# Designing an antibody Fv against UPF0250 protein HMPREF9465_00657

Our target is the betaproteobacterial UPF0250 protein HMPREF9465_00657.

Target sequence: MNDNSKPQPDDLTPVMVFPMLNFPIKIMGLNQPEFPVAISELASGHFADFDKGTMTTALSKTGKYLALSIMVNAQSQEQLDNFYRALTAHPMVKVAL

Starting Fv, numbered sequentially along each chain: VH: QVQLQQSGPGLVKPSQTLSLTCAISGDSVSIKKYMWNWIRQSPSRGLEWLGRIFYYGDWFNDYALSVKSRITINPDTSKNQFSLQLNSVTPEDTAVYYCARQPRRDRRGFDIWGQGTLVTVSS VL: DIQMTQSPSSLSASVGDRVTITCRASQTIHYYLAWYQQKPGKAPKLLIYAASNLESGVPSRFSGSGSGTDFTLTISSLQPEDFATYYCQQVILDETFGQGTKVEIK

A model of the two together, with the target as the first chain:
């Protein structure tokens, strides 16, 4: 048997199956009124079917931070990765989960 | 090595508040890479996630919808603990209660559990 | 809530048997599923995360597969220490558990 393995990707990384419907993402940033609007617009730009009306919000214990929860329909790994990169680069985003 | 040690009373009267504490050794309760959960187990309901607390610049909670109106989970950084309070208990809240650690990354399961505390709600 | 349904509720098996337990989610959870083993009087122990990844220290006879709504835990050759109750858990949203599958000695 000669199953010459080409270089393997990271075997610890889960294989995602697309489309990923109703994928929940939590985004945390400072509690300011511009934050939910900015994230809603960013999500709409990345996911054509994003429903702005489904975003929910929660305050951190002292009220300093706002946690946003959204649901997205990701059509590919590239689309989802691009969105996470945009979140990480966004000045209002402190962490995205 | 990380360990979770639970404490709290094993008997609570109906309408009172169930209170439990989970002490953490080996990690800080405020460590960013973990979330801290409460779960209960009963013959009638099986395993039931109740909620969690985690730290990122401030404290955040997630609570199961079924108990959201009655539950509070708080940190105590000075004692390196986190607590469960469940108000207005009934005999249906009788269960073994567990605390558990959850890695924040990649939505993983609960990798370290406390020993469990049987709480009986009875007159 | 995302409901998790396990099959069977219980099974009897002998040492050396191949055991298969299934778990079905009421809606897609992609691969965000964990499997646990629980012995009487003990806390659950994490076996599998992300549907198919073995937790550190878990024997290779345990394996998980599936995605979307249908998942399987397999024990390739049952050992005496594997008689326990097994639970699945979705970890995408509000972390619900299956009702458990008890594996008993035949």
């Amino acid at each position: 048997m000669n199953d010459n393995s080409k270089p393997q990707p990271d075997d610890l990384t889960p294989v995602m199956v697309f489309p990923m419907l109703n994928f929940p993402i939590k985004i945390m940033g400072l509690n300011q009124p511009e934050f939910p609007v900015a994230i809603s617009e960013l999500a709409s730009g990345h996911f054509a079917d994003f429903d702005k009306g489904t975003m929910t919000t929660a305050l951190s214990k002292t009220g300093k931070y706002l946690a946003l929860s959204i649901m997205v329909n990701a059509q590919s790994q590239e689309q989802l990765d691009n969105f996470y990169r945009a979140l990480t680069a966004h000045p209002m985003v402190k962490v995205a989960l | 090595q990380v360990q979770l040690q639970q404490s709290g009373p094993g008997l609570v009267k109906p309408s009172q508040t169930l209170s439990l504490t989970c002490a953490i050794s080996g990690d800080s309760v405020s460590i960013k890479k973990y979330m801290w959960n409460w779960i209960r187990q009963s013959p009638s309901r099986g395993l039931e996630w109740l909620g969690r607390i985690f730290y990122y610049g401030d404290w955040f909670n997630d609570y199961a919808l079924s108990v959201k109106s009655r539950i509070t989970i708080n940190p105590d950084t000075s004692k390196n603990q986190f607590s469960l309070q469940l108000n207005s208990v009934t005999p249906e809240d009788t269960a073994v209660y567990y605390c558990a650690r959850q890695p924040r990354r990649d939505r993983r399961g609960f990798d370290i559990w406390g020993q469990g505390t049987l709480v009986t709600v009875s007159s | 809530d995302i409901q998790m349904t396990q099959s069977p509720s219980s099974l009897s098996a002998s040492v050396g048997d191949r055991v298969t337990i299934t778990c079905r989610a009421s809606q897609t959870i992609h691969y965000y599923l964990a499997w646990y083993q629980q012995k009487p009087g003990k806390a659950p122990k994490l076996l599998i995360y992300a549907a198919s990844n073995l937790e550190s220290g878990v024997p290779s006879r345990f394996s998980g597969s599936g995605s979307g709504t249908d998942f399987t835990l397999t024990i390739s050759s049952l050992q005496p220490e594997d008689f326990a109750t097994y639970y699945c858990q979705q970890v995408i949203l509000d972390e619900t558990f299956g009702q458990g599958t008890k594996v008993e000695i035949k």

Every structure and outcome here reflects a model's prediction of the interface, not a laboratory measurement.

## 1. VH R107→F

The VH R107→F variant is predicted to bind far more weakly than the starting design. In CDR-H3, the arginine rests against target P24 and hydrogen-bonds to the backbone of target P24 and L97. A phenyl ring cannot donate those bonds, which may be why the model finds no reliable binding arrangement. The start remains our working design.

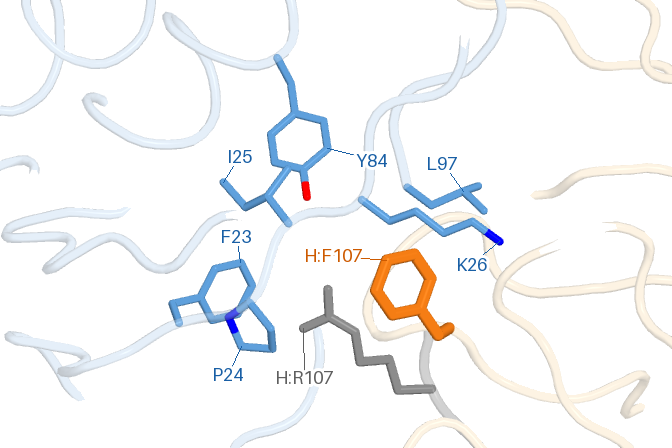
VH R107→F near target P24 and L97, with the old side chain gray, the new one orange and target residues blue. Dashes in these pictures mark polar contacts in a single prediction; some don't hold up in repeat predictions, and the text doesn't count them.

## 2. VH F60→K + VL Y32→K

After VH F60→K + VL Y32→K, we see a large predicted loss in affinity. VH F60, in CDR-H2, lies against target M28, S60, Y65 and A67, while VL Y32, in CDR-L1, meets target F23. With lysines there, the model cannot place the antibody confidently. Charges probably suit these largely nonpolar surfaces poorly, but we cannot divide the blame.

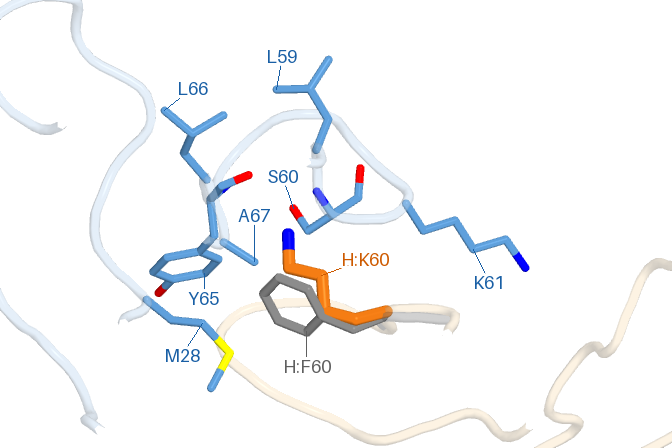
VH F60→K near target M28, S60, Y65 and A67, with the variant laid onto the earlier design's pose.

## 3. VL Y32→G

The model's verdict on VL Y32→G is greatly impaired binding. Glycine removes the ring that touches target F23, and again no dependable complex emerges. That aromatic contact may be an anchor, although glycine could also loosen the loop.

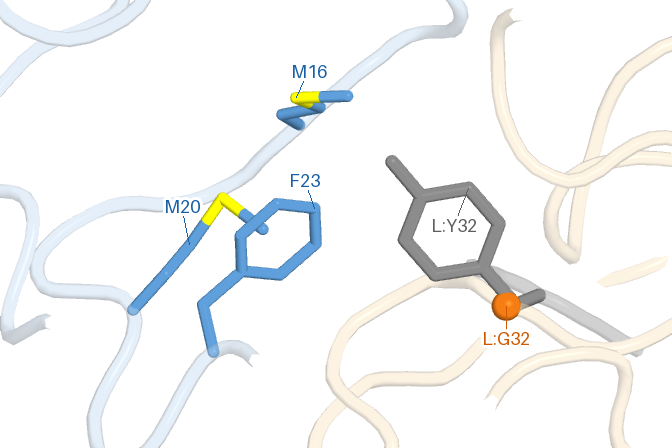
VL Y32→G beside target M16, M20 and F23.

## 4. VH G57→V

The VH G57→V variant is expected to bind on par with the working design. Glycine only grazes target Y65, whereas valine sits against it. Neighbouring contacts shift both ways: VH Y56 reaches target M28, for example, while VH D58 loses its hold on target K61. These changes may cancel, and we keep glycine.

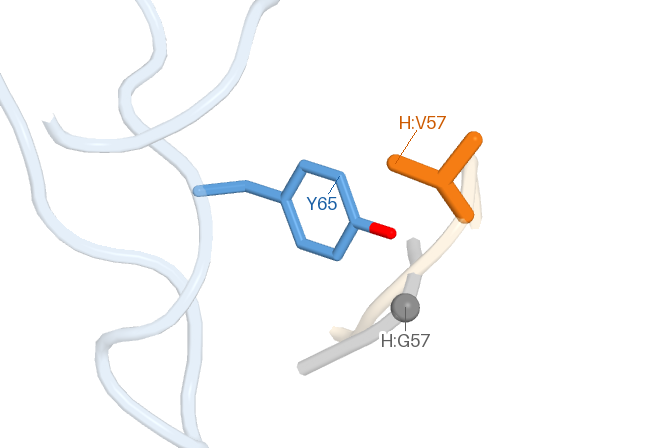
VH G57→V next to target Y65.

## 5. VL H30→N

After VL H30→N, the binder shows a predicted gain in affinity. Both side chains touch target M20, but the hydrogen bond moves from the backbone of target L21 to that of V17. The compact amide may fit this target loop better. Across the interface, VH N61 and the backbone of VH I73 also gain hydrogen bonds to target K61. This candidate becomes the working design.

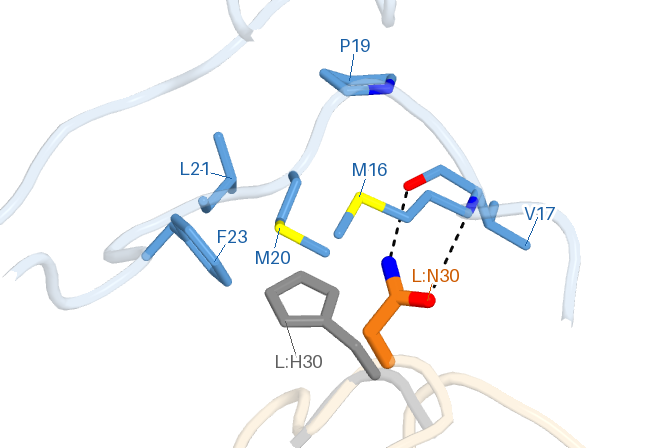
VL H30→N among target V17, M20 and L21.

## 6. VH Y56→F + VL Y32→I

For VH Y56→F + VL Y32→I, the model reports severely impaired binding. The new VH phenylalanine keeps target V95 and adds M28, and the VL isoleucine still touches target F23, so the contacts do not explain the drop. Either tyrosine's hydroxyl, or the flat ring of VL Y32, could matter.

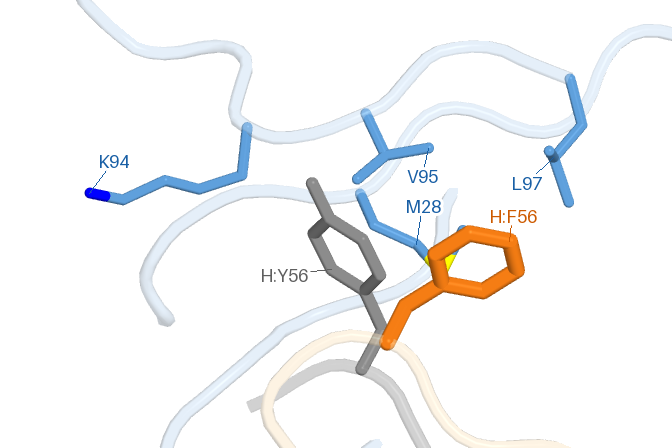
VH Y56→F near target M28, V95 and L97.

## 7. VH D106→R

The VH D106→R variant should, by prediction, bind about as well as the working design. This CDR-H3 aspartate has no lasting partner. Arginine reaches the target's N-terminal stretch, hydrogen-bonding to the Q8 backbone and forming a salt bridge with D10. However, the newly gained bonds to target K61 disappear, and a salt bridge to a possibly mobile tail may be worth little. Aspartate stays.

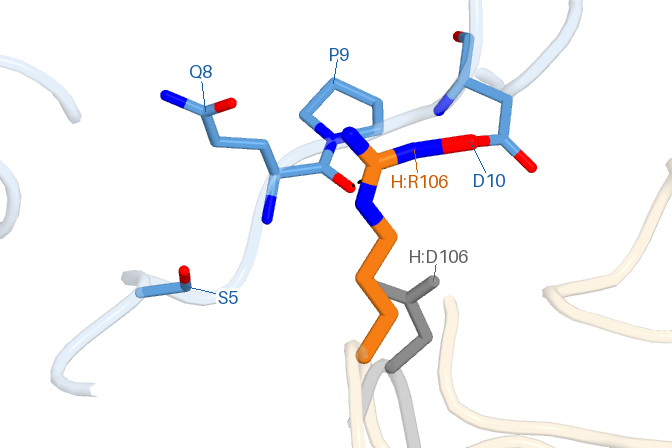
VH D106→R alongside target Q8 and D10.

## 8. VH D58→A + VH D106→G

After VH D58→A + VH D106→G, computed affinity falls sharply. VH D58 hydrogen-bonds to target S60 and T62 and to the backbone of K61 and T62, as a carboxylate is well suited to do. Alanine retains only a contact with target Y65, and neighbouring VH W59 loses its backbone pairing with target K61. VH position 106 has no stable partner before or after. The broken network is the likelier cause, though this pair cannot establish that.

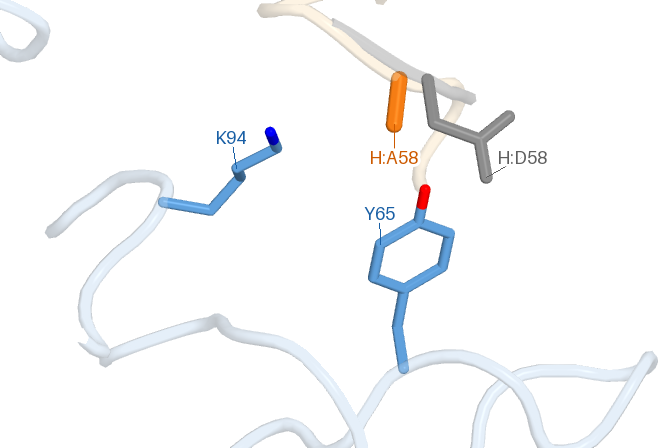
VH D58→A near target Y65 and K94, with the old binder laid onto the new pose.

## 9. VH F60→W

The model's reading of VH F60→W is heavily impaired binding. Tryptophan keeps the phenylalanine's partners and adds target L66. In CDR-H3, VH R104 leaves target L97 and pairs with target D3, and VH R107 stops resting against target P24. Perhaps the larger ring fits less comfortably, but the local contacts give no clear reason.

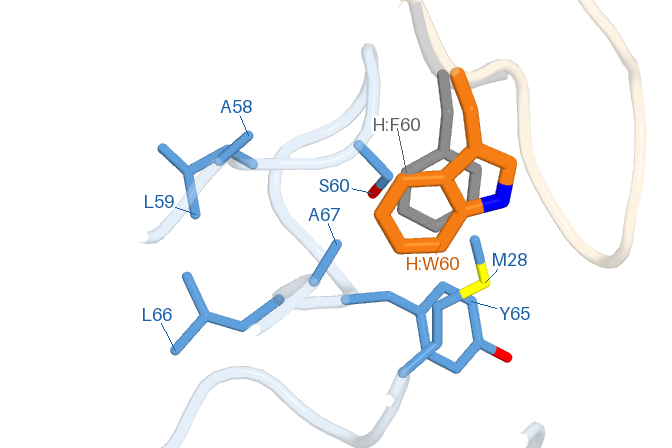
VH F60→W against target M28, S60, Y65, L66 and A67.

## 10. VH R105→T + VL Y31→F

The VH R105→T + VL Y31→F variant is predicted to bind more strongly than the working design. VH position 105 is peripheral, brushing target A96 before and L97 after. Either ring at VL position 31 lies against target P14, V15 and M16, a nonpolar stretch that plausibly has no use for a hydroxyl. Meanwhile, VH Y56 picks up target L97 as VH R104 releases it. We cannot credit either replacement alone, and both go forward into the working design.

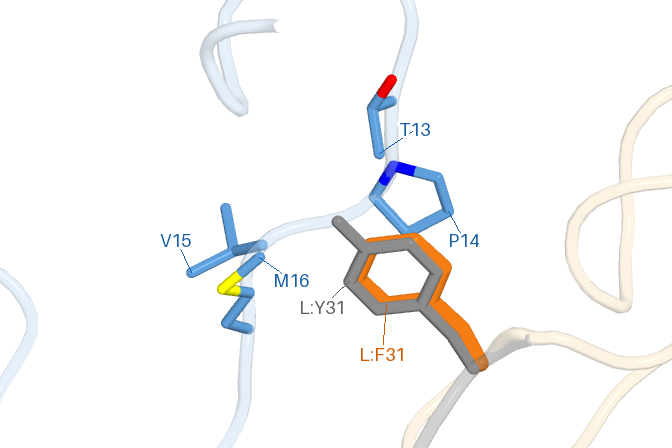
VL Y31→F beside target P14, V15 and M16.

## 11. VH F60→W

After VH F60→W in this updated background, the model shows a loss in affinity. Tryptophan now adds both target L59 and L66 to the phenylalanine's contacts. As in candidate 9, touching more residues brings no benefit, suggesting that the smaller ring matches this surface better.

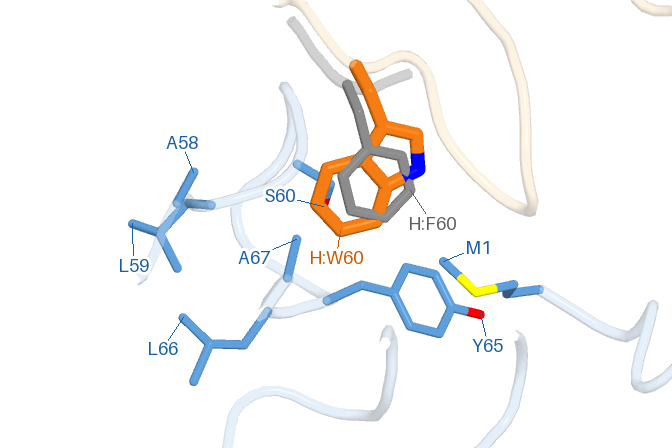
VH F60→W near target L59, S60, Y65, L66 and A67.

## 12. VH F54→L + VH R107→K

Modelling VH F54→L + VH R107→K gives greatly impaired binding. In the working design, VH F54 leans on target K26, while VH R107 touches target F23 and bonds to the P24 backbone. The candidate yields no trustworthy complex. Lysine keeps the charge but lacks arginine's flat guanidinium group, and leucine gives up a ring, so either could be responsible.

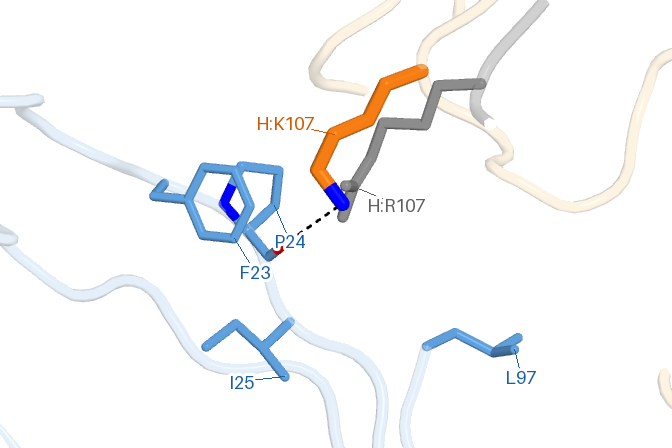
VH R107→K near target F23, P24 and L97.

## 13. VL I92→Q

The VL I92→Q variant is expected to bind more weakly than the working design. In CDR-L3, isoleucine covers target F23 and P24, while glutamine keeps only P24. A polar amide is presumably a poorer partner for the target's phenyl ring.

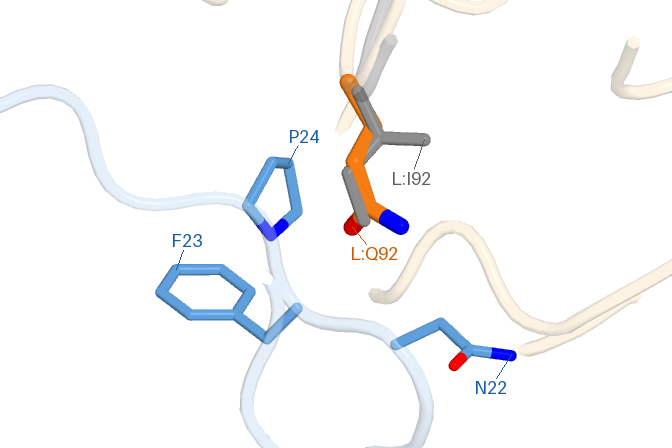
VL I92→Q next to target F23 and P24.

## 14. VH R107→F + VL F31→Y

After VH R107→F + VL F31→Y, predicted affinity drops steeply. The VH phenylalanine touches target P24 without the backbone hydrogen bond, and the VL tyrosine exchanges target V15 for M20. The antibody shifts, and VL L93 loses target P24. Since earlier working designs carry this tyrosine, and candidate 1 suffers from the arginine's removal alone, suspicion falls mainly on VH R107→F.

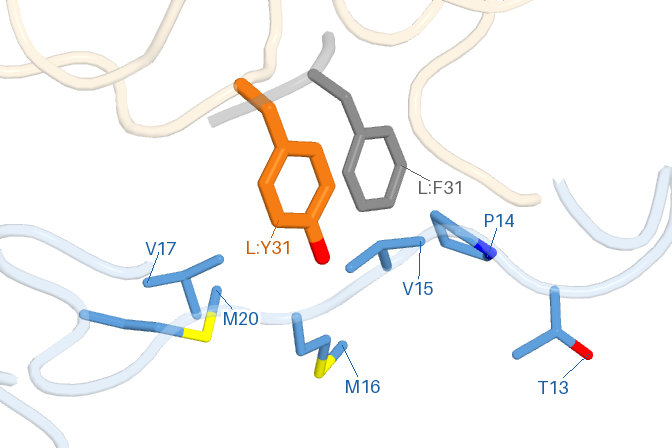
VL F31→Y among target P14, V15, M16 and M20.

## 15. VH G57→I + VL N53→K

The model's result for VH G57→I + VL N53→K is severely impaired binding. Isoleucine presses against target Y65 and K94, where glycine hardly makes contact. In CDR-L2, lysine gives up asparagine's hydrogen bond to the target L12 backbone and merely skims target D11 and T13. VL Y32 also loses target F23. Valine's neutral showing at VH position 57 hints that the lysine matters more, but isoleucine is bulkier, so the question stays open.

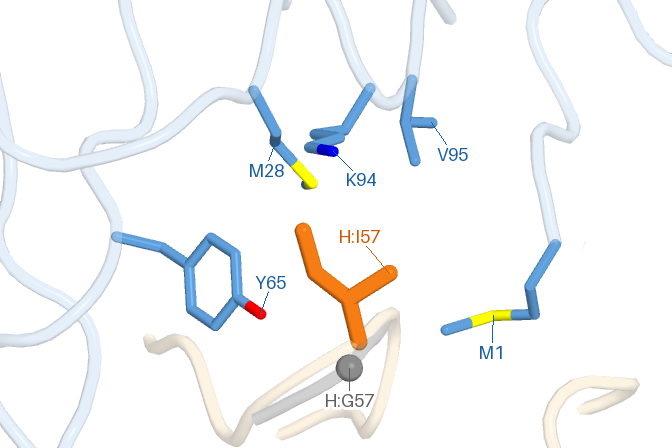
VH G57→I near target Y65 and K94.

## 16. VH R107→F

The VH R107→F variant is predicted to bind far more weakly than the working design. Arginine's contacts with target F23 and the P24 backbone give way to a glancing touch on target P14. The antibody again shifts, and VL L93 leaves target P24. This replacement thus suffices for a loss like that of candidate 14, probably because the arginine helps hold the Fv in register.

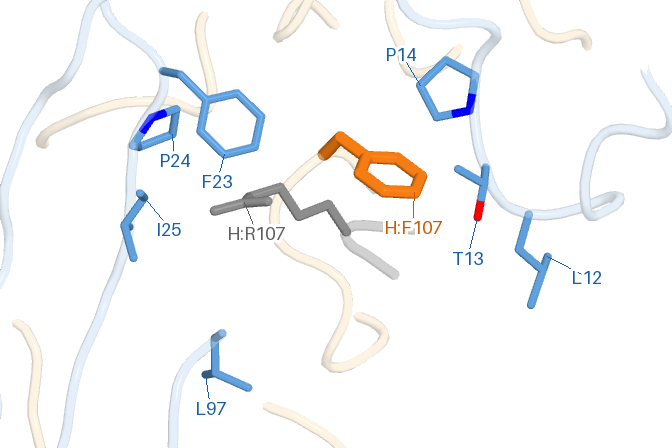
VH R107→F with target P14, F23, P24 and L97.

## 17. VH Y56→T

After VH Y56→T, the binder shows a large computed loss in affinity. Tyrosine spans target M28, V95 and L97, but threonine reaches only V95. The Fv repositions, and VH D58 loses its hydrogen bonds to target S60 and the K61 backbone. A large side chain appears necessary to bridge these strand residues.

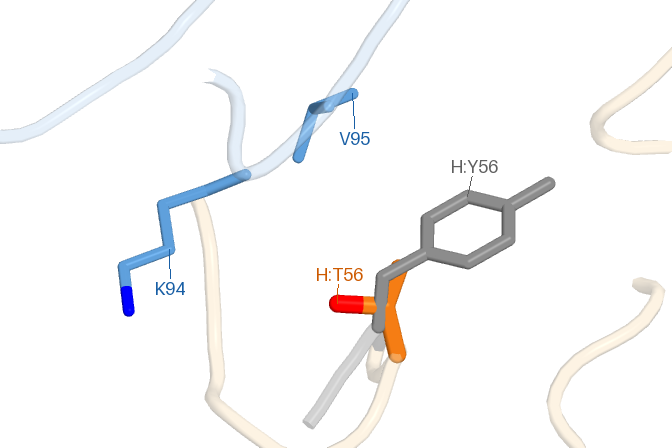
VH Y56→T near target K94 and V95, with the old binder laid onto the new pose.

## What this target wants from a binder

Our best design is candidate 10, carrying VH R105→T + VL H30→N + VL Y31→F. It has a confidently modelled interface and is predicted to bind far better than the start.

Final sequences: VH: QVQLQQSGPGLVKPSQTLSLTCAISGDSVSIKKYMWNWIRQSPSRGLEWLGRIFYYGDWFNDYALSVKSRITINPDTSKNQFSLQLNSVTPEDTAVYYCARQPRTDRRGFDIWGQGTLVTVSS VL: DIQMTQSPSSLSASVGDRVTITCRASQTINFYLAWYQQKPGKAPKLLIYAASNLESGVPSRFSGSGSGTDFTLTISSLQPEDFATYYCQQVILDETFGQGTKVEIK

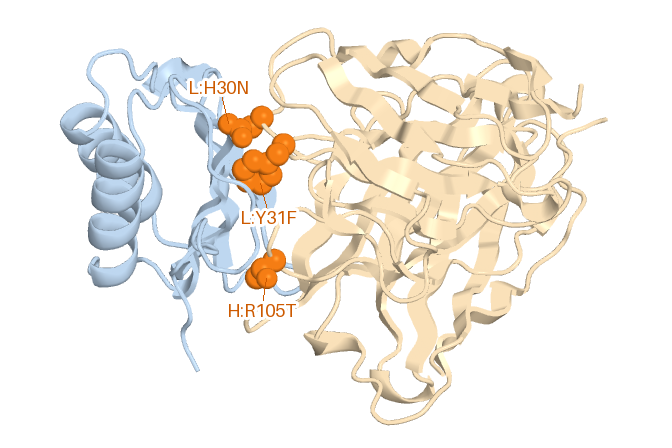
The whole final complex, with the target pale blue, the binder pale orange and side chains that differ from the start as orange spheres.

On the target's strands, the predictions favor rings of matching size: VH Y56 across target M28, V95 and L97, and VH F60 against target M28, Y65 and A67. Around target F23 and P24, they favor aromatic VL Y32, nonpolar VL I92, and VH R107 with its backbone hydrogen bond.

On the target's loops, they favor small polar groups that bond to the backbone, namely VL N30 at target V17 and, with less direct evidence, VH D58 at target K61 and T62 and VL N53 at target L12. VL F31 suits the nonpolar target stretch from P14 to M16, though its benefit is seen only together with VH T105.

The predictions argue against removing the VH R107 arginine, shrinking VH Y56 or VL Y32, enlarging VH F60, or making VL I92 polar. Extra contacts from VH positions 57 and 106 bring no predicted gain, so fit appears to matter more than how many residues a side chain touches.